Changing a nanobody against a MobA-like protein

The target is a MobA-like NTP transferase domain-containing protein from Gammaproteobacteria.

Target sequence: MNESAPHVIGLILAAGRSRRFADDKRRALLPDGRSMLHASIDTARESFNEVWVVLRSDDDAQALGIVPDVGIVRSEQADLGMGHSLASGIEALMPSPAIAVAILLADMPWLQTATLRSLVQRADPQRIAQPVYAGQRGHPVIIGRHFWPELLLLKGDQGAKTLLAGNASACDLMATDDPGTVRDVDTPEQLHSS

Starting nanobody, numbered sequentially rather than by an antibody scheme: QVQLVESGGGLVQAGGSLRLSCAASGRIFIRYPMGWFRQAPGKEREIVGAIRWGSDSTYYADSVRGRVTISRDYAQNTVYLQMNSLKPEDTAVYYCAASREYFPDLNLKEDLVDYWGQGTQVTVSS

Predicted structure:
Amino acid sequence: MNESAPHVIGLILAAGRSRRFADDKRRALLPDGRSMLHASIDTARESFNEVWVVLRSDDDAQALGIVPDVGIVRSEQADLGMGHSLASGIEALMPSPAIAVAILLADMPWLQTATLRSLVQRADPQRIAQPVYAGQRGHPVIIGRHFWPELLLLKGDQGAKTLLAGNASACDLMATDDPGTVRDVDTPEQLHSS
Amino acid sequence: QVQLVESGGGLVQAGGSLRLSCAASGRIFIRYPMGWFRQAPGKEREIVGAIRWGSDSTYYADSVRGRVTISRDYAQNTVYLQMNSLKPEDTAVYYCAASREYFPDLNLKEDLVDYWGQGTQVTVSS
Repeated sequence: MNESAPHVIGLILAAGRSRRFADDKRRALLPDGRSMLHASIDTARESFNEVWVVLRSDDDAQALGIVPDVGIVRSEQADLGMGHSLASGIEALMPSPAIAVAILLADMPWLQTATLRSLVQRADPQRIAQPVYAGQRGHPVIIGRHFWPELLLLKGDQGAKTLLAGNASACDLMATDDPGTVRDVDTPEQLHSS
Repeated sequence: QVQLVESGGGLVQAGGSLRLSCAASGRIFIRYPMGWFRQAPGKEREIVGAIRWGSDSTYYADSVRGRVTISRDYAQNTVYLQMNSLKPEDTAVYYCAASREYFPDLNLKEDLVDYWGQGTQVTVSS
């Protein structure tokens, strides 16, 4: 842990179900041969002090290839929406001394580590940092510890959107050239073969 | 590589006390819950208890009914199991365990334990 860098935990929300993939989207292979979840974990591990993944209660972490030094939270209510998964993840992180949590989605494999490092430098316990690419707000969102009690109460499929809307004055928007902050993968064709 | 090494087992008279130690080496995330399991002859391995990093919350199985205490030394990366008022039924191999899984109640499930020690024998004579 670097003493001059903020202590930020990466929380990857990976309990969602694929609707447009024949198989599990998290295991879909990128052109470089890594699974989408594996790539997301690699990127997070380069940028955050700790990495945690939220899985469904019936997921096999070994079959998903999750490396041993990544923490796991299981969301019993994952089918009820991303808000429940996020709340479950925050519960596990409450004992940590981290000043903020970075909320990452498991379907955004093109995110650059340099972008994540820049966002981490903006982390503040009383603020929210969010990237903006070409006028569009993206991910990850780094949410200061002050807001974690609100995250614990989340339900439904809104994720952090309601919290962001209610706390606009606390948002620190970071302009970025990284289109990976707004590009997700919903279909196999979007994985781009070469 | 992560290694868990138990020590402190041995023979003790019923009613006596024993302290087990588990030294962790390698890259173990300090925030993983750690705990103790035991396996008596002819029985399945069962949890004894566990401890959470940070808050130091603990869980104890009903079978040890207030006779054990788990503590943690962060400087030495060591977890202890203090056992008091020992009974012959406590005779077992005791295993240190660690899991990357978050358990809200700290009741670690055996099939979700990521790291096991080799075990240390505790024998309680009558």

Every structure and outcome here is a model's prediction, and none comes from an experiment.

The first round combines p.Gly54Trp and p.Asp56Gly, and the variant is predicted to bind far worse than the starting design. Neither of these CDR2 positions holds a steady contact with the target beforehand, and the variant has no reliable pose, so contacts do not explain the loss. The starting design remains the running best.

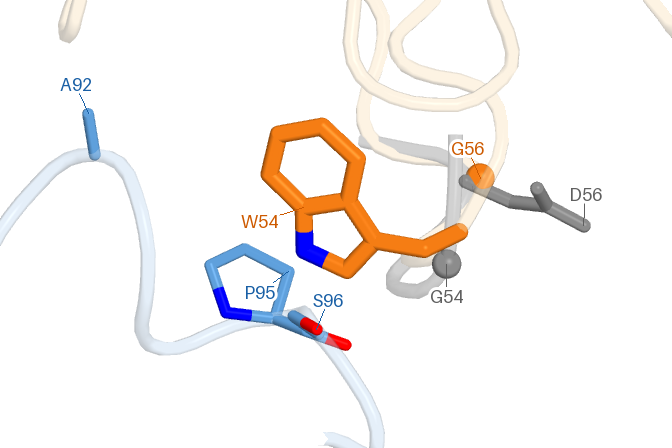
Binder p.Gly54Trp and p.Asp56Gly, overlaid on the earlier pose near target Ala92, Pro95 and Ser96, with old side chains gray, new ones orange and target residues blue. Here and below, any dashes link polar atoms that lie close in one sampled model; the discussion ignores those that don't recur across predictions.

My read on p.Phe29Leu, p.Tyr32Lys, p.Arg52Tyr and p.Arg100Thr is a large predicted loss of affinity. In the running best, Arg100 of CDR3 hydrogen-bonds to the target backbone at Ile66 and Val67 and lies against target Pro68 and Ile72. Threonine is probably too short to do the same, but the variant cannot be placed with confidence and the other changes may share the blame.

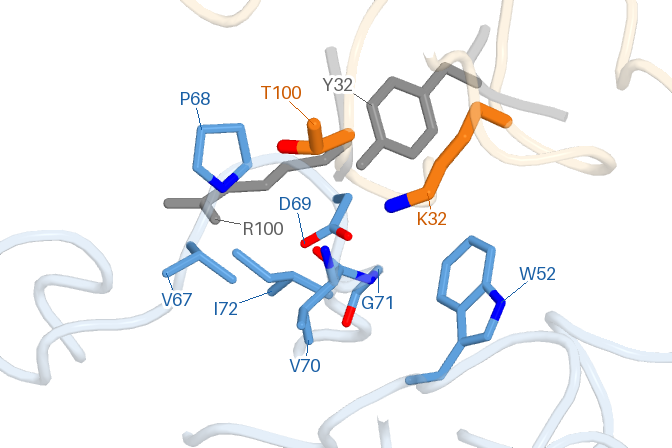
Binder p.Arg100Thr and p.Tyr32Lys near target Val67, Pro68 and Ile72.

Next come p.Phe29Asn, p.Arg100Tyr, p.Tyr102Ile and p.Pro104Lys, which score far below the running best in the prediction. Binder Tyr102, also in CDR3, pairs its backbone with target strand residue Ile72, rests on Val73 and Ala92, and hydrogen-bonds to Glu91 in a helix. Isoleucine has neither the ring nor the hydroxyl, which may matter, though no clear pose emerges.

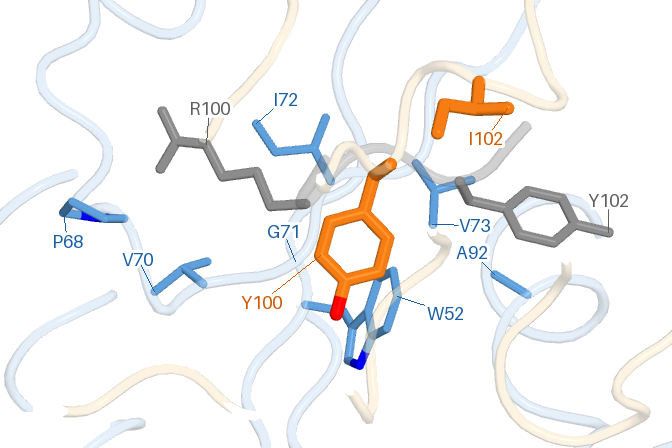
Binder p.Arg100Tyr and p.Tyr102Ile, overlaid on the earlier pose near target Pro68, Ile72 and Val73.

When p.Arg27Trp, p.Tyr32Phe, p.Arg100Lys and p.Tyr102Phe are modeled, the complex is greatly destabilized, and its arrangement is uncertain. Conservative swaps can still remove working atoms. Phenylalanine lacks the hydroxyl with which binder Tyr32 and Tyr102 presumably bond to the target's Pro68 backbone and Glu91, respectively. Lysine keeps arginine's charge but loses its flat array of hydrogen-bond donors.

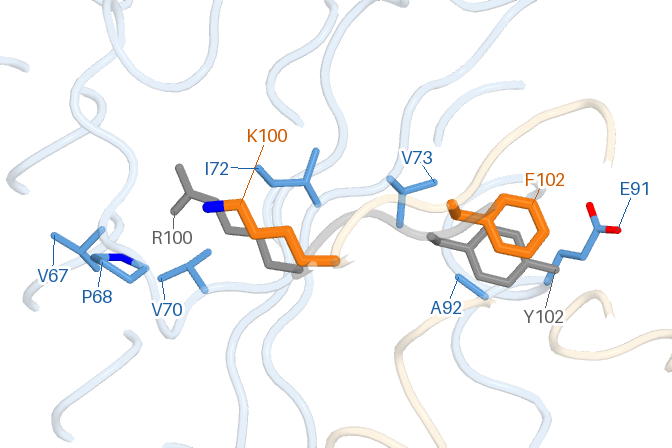
Binder p.Tyr102Phe and p.Arg100Lys near target Val67, Ile72 and Glu91.

The calculations indicate that p.Phe29Asn, p.Arg31Phe, p.Glu101Ile and p.Pro104Lys strongly disfavor complex formation. The running best has salt bridges from Arg31 in CDR1 to target Glu50 and from Glu101 in CDR3 to target Arg74. Nonpolar replacements cannot pair with those strand charges, a plausible reason why the variant finds no dependable pose.

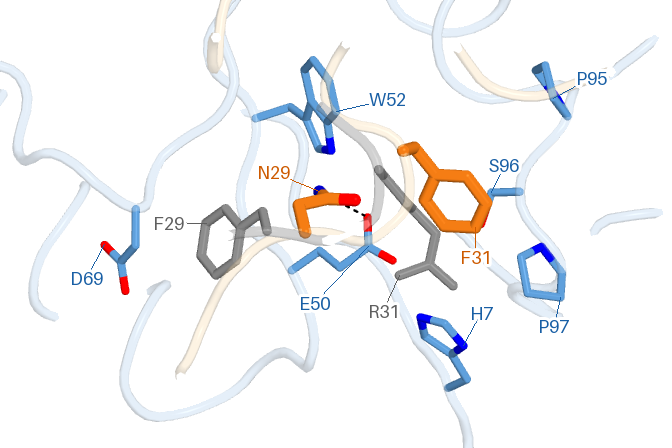
Binder p.Arg31Phe and p.Phe29Asn near target Glu50, Trp52 and Asp69.

The variant with p.Phe29Ile, p.Tyr32Phe, p.Trp53Arg and p.Leu112Glu is predicted to bind far worse. Beforehand, binder Phe29 rests on target Asp69, Trp53 has no stable contact, and Leu112 only grazes target Arg74. Binder position 32 again loses its hydroxyl, but without a trustworthy pose no single cause can be identified.

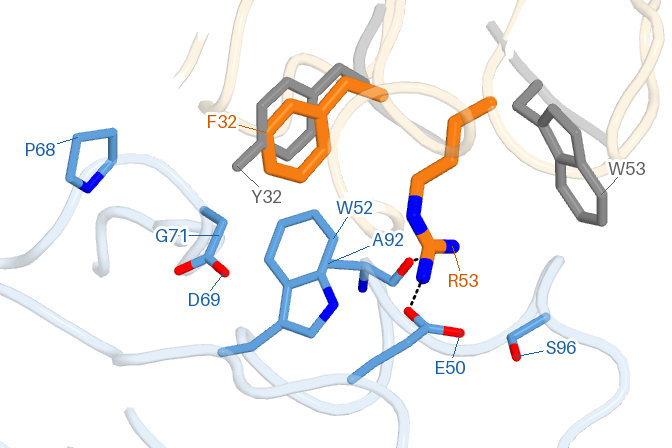
Binder p.Tyr32Phe and p.Trp53Arg near target Trp52, Pro68 and Ala92.

For p.Arg27Ser, p.Arg100Tyr, p.Tyr102Phe and p.Leu112Arg, the likely result is a steep fall in predicted affinity. Serine cannot replace the salt bridge from binder Arg27 in CDR1 to Asp69 in a target loop, and the side chains at binder positions 100 and 102 are altered too. The combined losses may be what leaves the pose undefined.

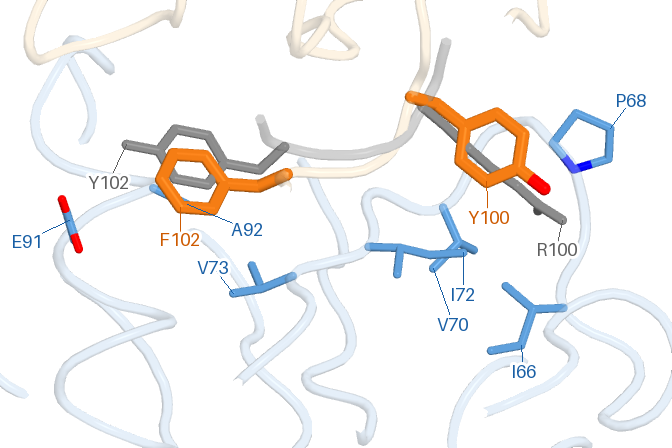
Binder p.Tyr102Phe and p.Arg100Tyr near target Ile66, Ile72 and Glu91.

Against the running best, p.Arg31Pro with p.Gly54Trp comes out worse in the prediction, with no settled pose. Proline removes the charge that binder Arg31 offers target Glu50 and also restricts the CDR1 backbone. Either effect could hurt, and the part played by binder Trp54 cannot be separated out.

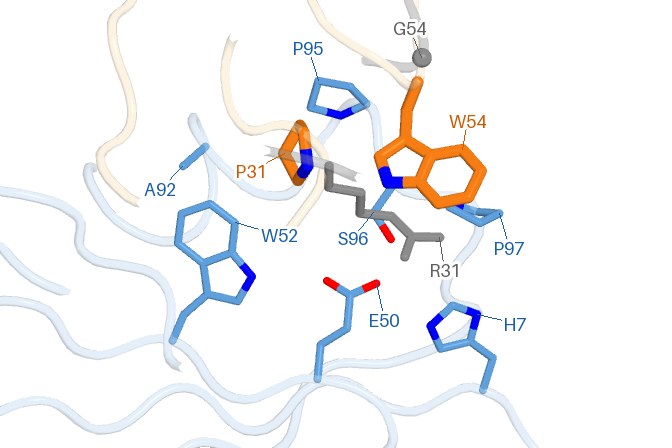
Binder p.Arg31Pro and p.Gly54Trp near target Glu50, Trp52 and Pro95.

Modeling p.Arg31His with p.Ser55Val gives a less stable complex whose geometry is unresolved. Binder Ser55 only brushes target Pro95, so suspicion falls mainly on binder position 31. Histidine is shorter than arginine and mostly neutral at physiological pH, making it a poor stand-in opposite target Glu50.

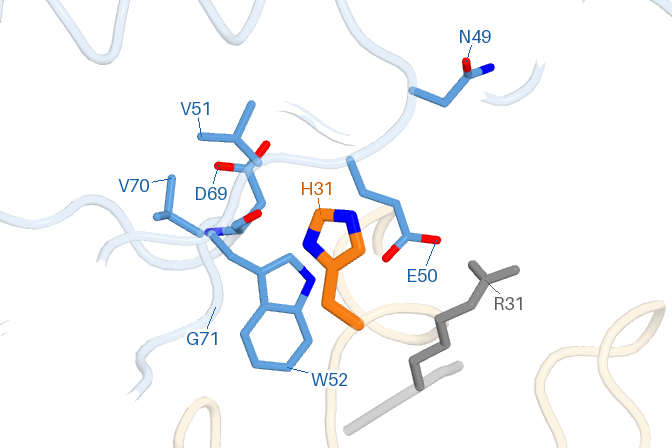
Binder p.Arg31His near target Glu50, Trp52 and Asp69.

By calculation, p.Arg27Gln, p.Tyr32Phe, p.Tyr102Leu and p.Tyr115Asn disfavor complex formation. Binder Tyr115 has only a glancing contact with target Pro68, whereas the other replaced residues supply polar links to the target's Asp69, Pro68 backbone and Glu91. Giving those up together may explain why no convincing pose is found.

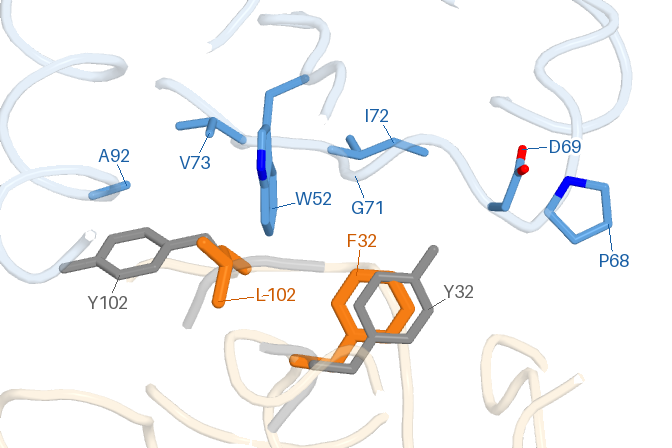
Binder p.Tyr102Leu and p.Tyr32Phe near target Pro68, Ile72 and Val73.

A variant carrying p.Arg31Glu, p.Tyr32Pro, p.Tyr102Phe and p.Leu112Asp is expected to bind far worse. Reversing the charge at binder position 31 could turn attraction to target Glu50 into repulsion, and both replaced tyrosines give up their hydroxyls. These are inferences from the old contacts, since the new pose is unreliable.

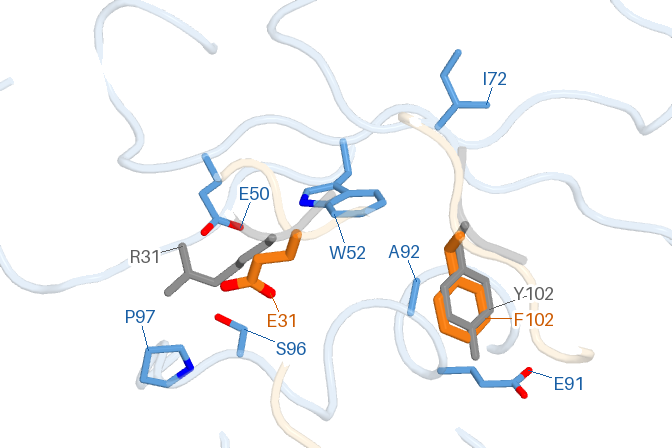
Binder p.Tyr102Phe and p.Arg31Glu near target Glu50, Ile72 and Glu91.

I read p.Arg27Pro with p.Tyr102Asn as a major loss of predicted affinity, again without a clear pose. Proline cannot form a salt bridge with target Asp69, and asparagine is probably too small and polar to cover target Val73 and Ala92 as tyrosine does. No change has been carried forward so far.

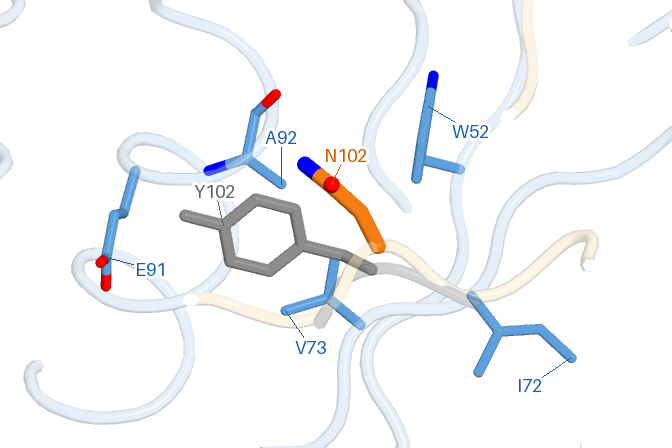
Binder p.Tyr102Asn, overlaid on the earlier pose near target Val73, Glu91 and Ala92.

With p.Phe29Ile and p.Pro33Asp, the prediction is far better than for the running best. Binder Ile29 leans on target Asp69 as phenylalanine did, and binder position 33 has no steady contact before or after. The gains appear elsewhere: binder Arg52 now sits against target Pro95, and binder Arg100 adds a hydrogen bond to the backbone of target Val70.

Perhaps a smaller side chain and the removal of a rigid proline let CDR1 and its neighbors settle differently. Neither change is tested alone, and p.Phe29Ile also appeared in an earlier unfavorable combination, so the credit belongs to the pair. Both are carried forward in the new running best.

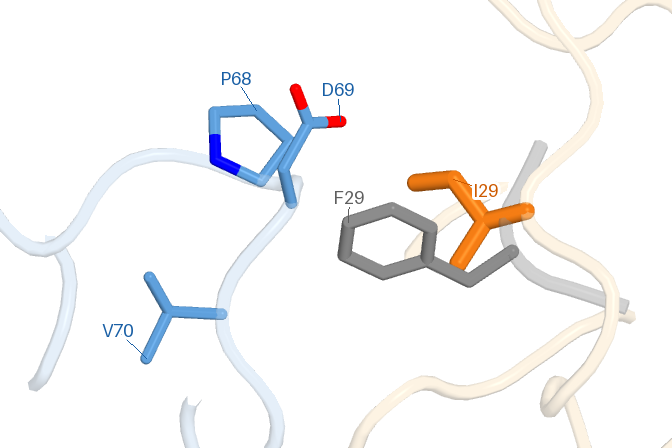
Binder p.Phe29Ile near target Pro68, Asp69 and Val70.

When p.Tyr32Asn, p.Trp53Leu, p.Arg100Tyr and p.Tyr102Arg are modeled on this design, the complex is severely destabilized. In the running best, Trp53 now touches target Pro97, and Arg100 bonds to the target backbone at Ile66, Val67 and Val70. Tyrosine is unlikely to reproduce that network, and replacing the other contact residues may add to the loss of a defined pose.

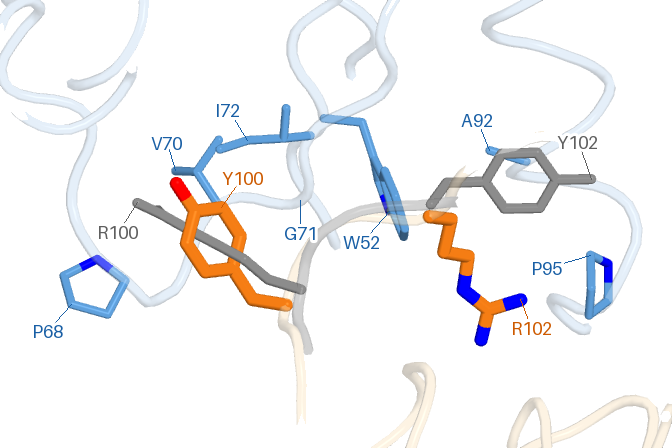
Binder p.Arg100Tyr and p.Tyr102Arg, overlaid on the earlier pose near target Val70, Ile72 and Ala92.

The calculations suggest that p.Arg31Leu, p.Trp53Leu, p.Glu101Tyr and p.Pro104His weigh heavily against complex formation. Besides pairing with target Glu50, the running best's Arg31 lies against target Trp52 and Ser96 and bonds to the backbone of Ala92. Leucine offers none of that polar chemistry, and binder Tyr101 lacks the charge to pair with target Arg74. Both losses could contribute to the uncertain pose.

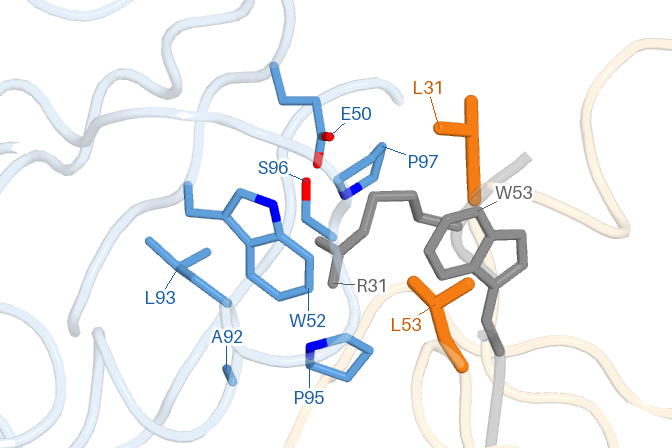
Binder p.Arg31Leu and p.Trp53Leu, overlaid on the earlier pose near target Glu50, Trp52 and Pro97.

The variant with p.Arg27Tyr, p.Ser55Pro, p.Glu101Ile and p.Leu112Arg is predicted to bind far worse and cannot be reliably positioned. It gives up the charges that pair with target Asp69 and Arg74. It also puts a positive charge at binder position 112, close to target Arg74, where repulsion is possible.

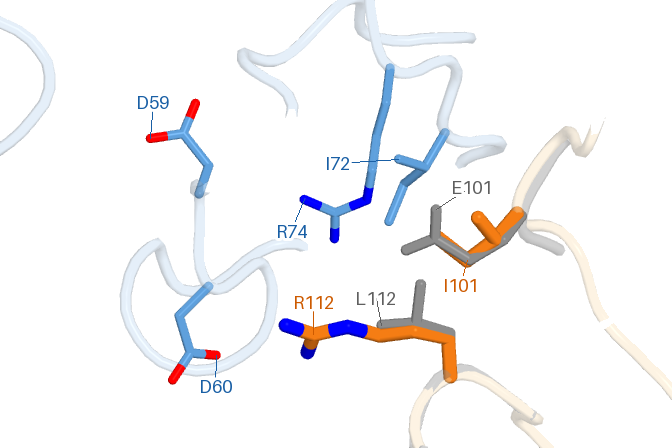
Binder p.Glu101Ile and p.Leu112Arg, overlaid on the earlier pose near target Ile72 and Arg74.

My read on p.Gly54Trp, p.Pro104Lys, p.Leu112Ile and p.Asp114Asn is a gain in predicted affinity. Where binder Gly54 only skimmed target Pro95, tryptophan spreads over target loop residues Ala5, Pro6, Ser96 and Pro97, whose proline rings suit a broad aromatic face. Binder Lys104 turns a faint contact with target Glu91 into a salt bridge. Binder Asn114 gains contact with target Pro68, while Ile112 loses leucine's slight touch on target Arg74.

The pose also shifts. Binder Trp53 takes over contact with target Trp52 and the hydrogen bond to the Ala92 backbone from binder Arg31, which packs less but adds a salt bridge to target Asp69. Both p.Gly54Trp and p.Pro104Lys appeared in unfavorable combinations earlier, so any benefit from them seems to depend on context. All four changes are kept.

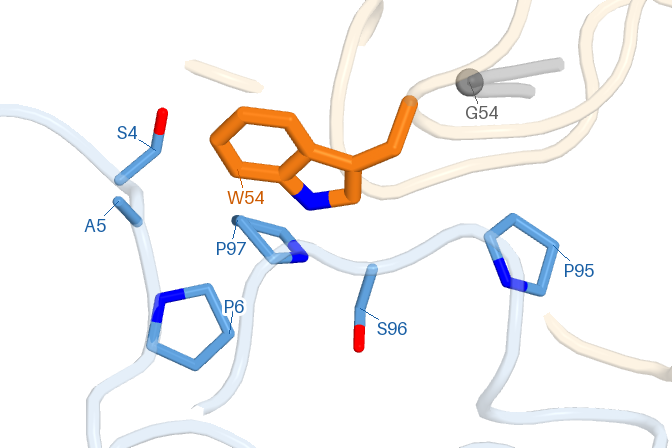
Binder p.Gly54Trp near target Ala5, Pro6, Ser96 and Pro97.

This design is the overall best, with a confidently modeled interface and far better predicted binding than the start. It carries p.Phe29Ile, p.Pro33Asp, p.Gly54Trp, p.Pro104Lys, p.Leu112Ile and p.Asp114Asn.

Final sequence: QVQLVESGGGLVQAGGSLRLSCAASGRIIIRYDMGWFRQAPGKEREIVGAIRWWSDSTYYADSVRGRVTISRDYAQNTVYLQMNSLKPEDTAVYYCAASREYFKDLNLKEDIVNYWGQGTQVTVSS

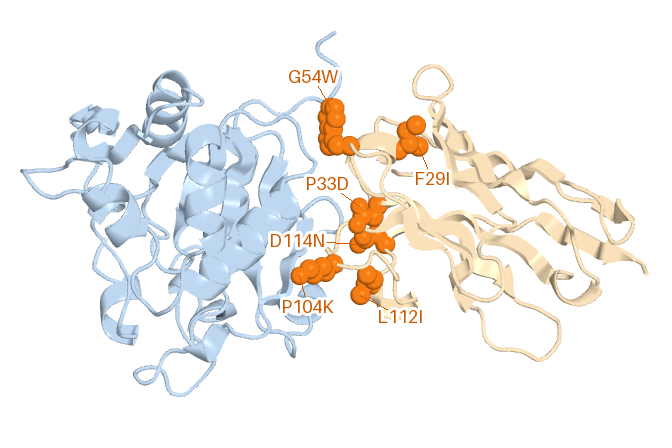
The final complex, with the target pale blue, the binder pale orange and side chains that differ from the start as orange spheres.

For this target, the predictions favor a CDR3 that pairs its backbone with target Ile72 through binder positions 100 and 102. They favor arginine at 100, which in the final model reaches target Glu50 and the Asp69 backbone, and glutamate at 101, opposite target Arg74. Binder position 102 suits a tyrosine that covers target Trp52, Val73 and Ala92 and bonds to Glu91.

Around that core, the models favor positive charge facing the target's acids: binder Arg31 toward Glu50 and Asp69, and binder Lys104 toward Glu91. Binder Trp53 and Trp54 provide broad surfaces for the target's Leu93 to Pro97 stretch and nearby residues. The binder pair Ile29 and Asp33 is worth keeping, although its benefit looks indirect.

The predictions argue against replacing binder Arg31, Arg100, Glu101 or Tyr102, even conservatively. They also counsel caution at binder Arg27 and Tyr32, although their original polar contacts are absent from the final model. Every variant altering these positions fares worse, but each carries other changes too, so the evidence is firmer for the group than for any one residue.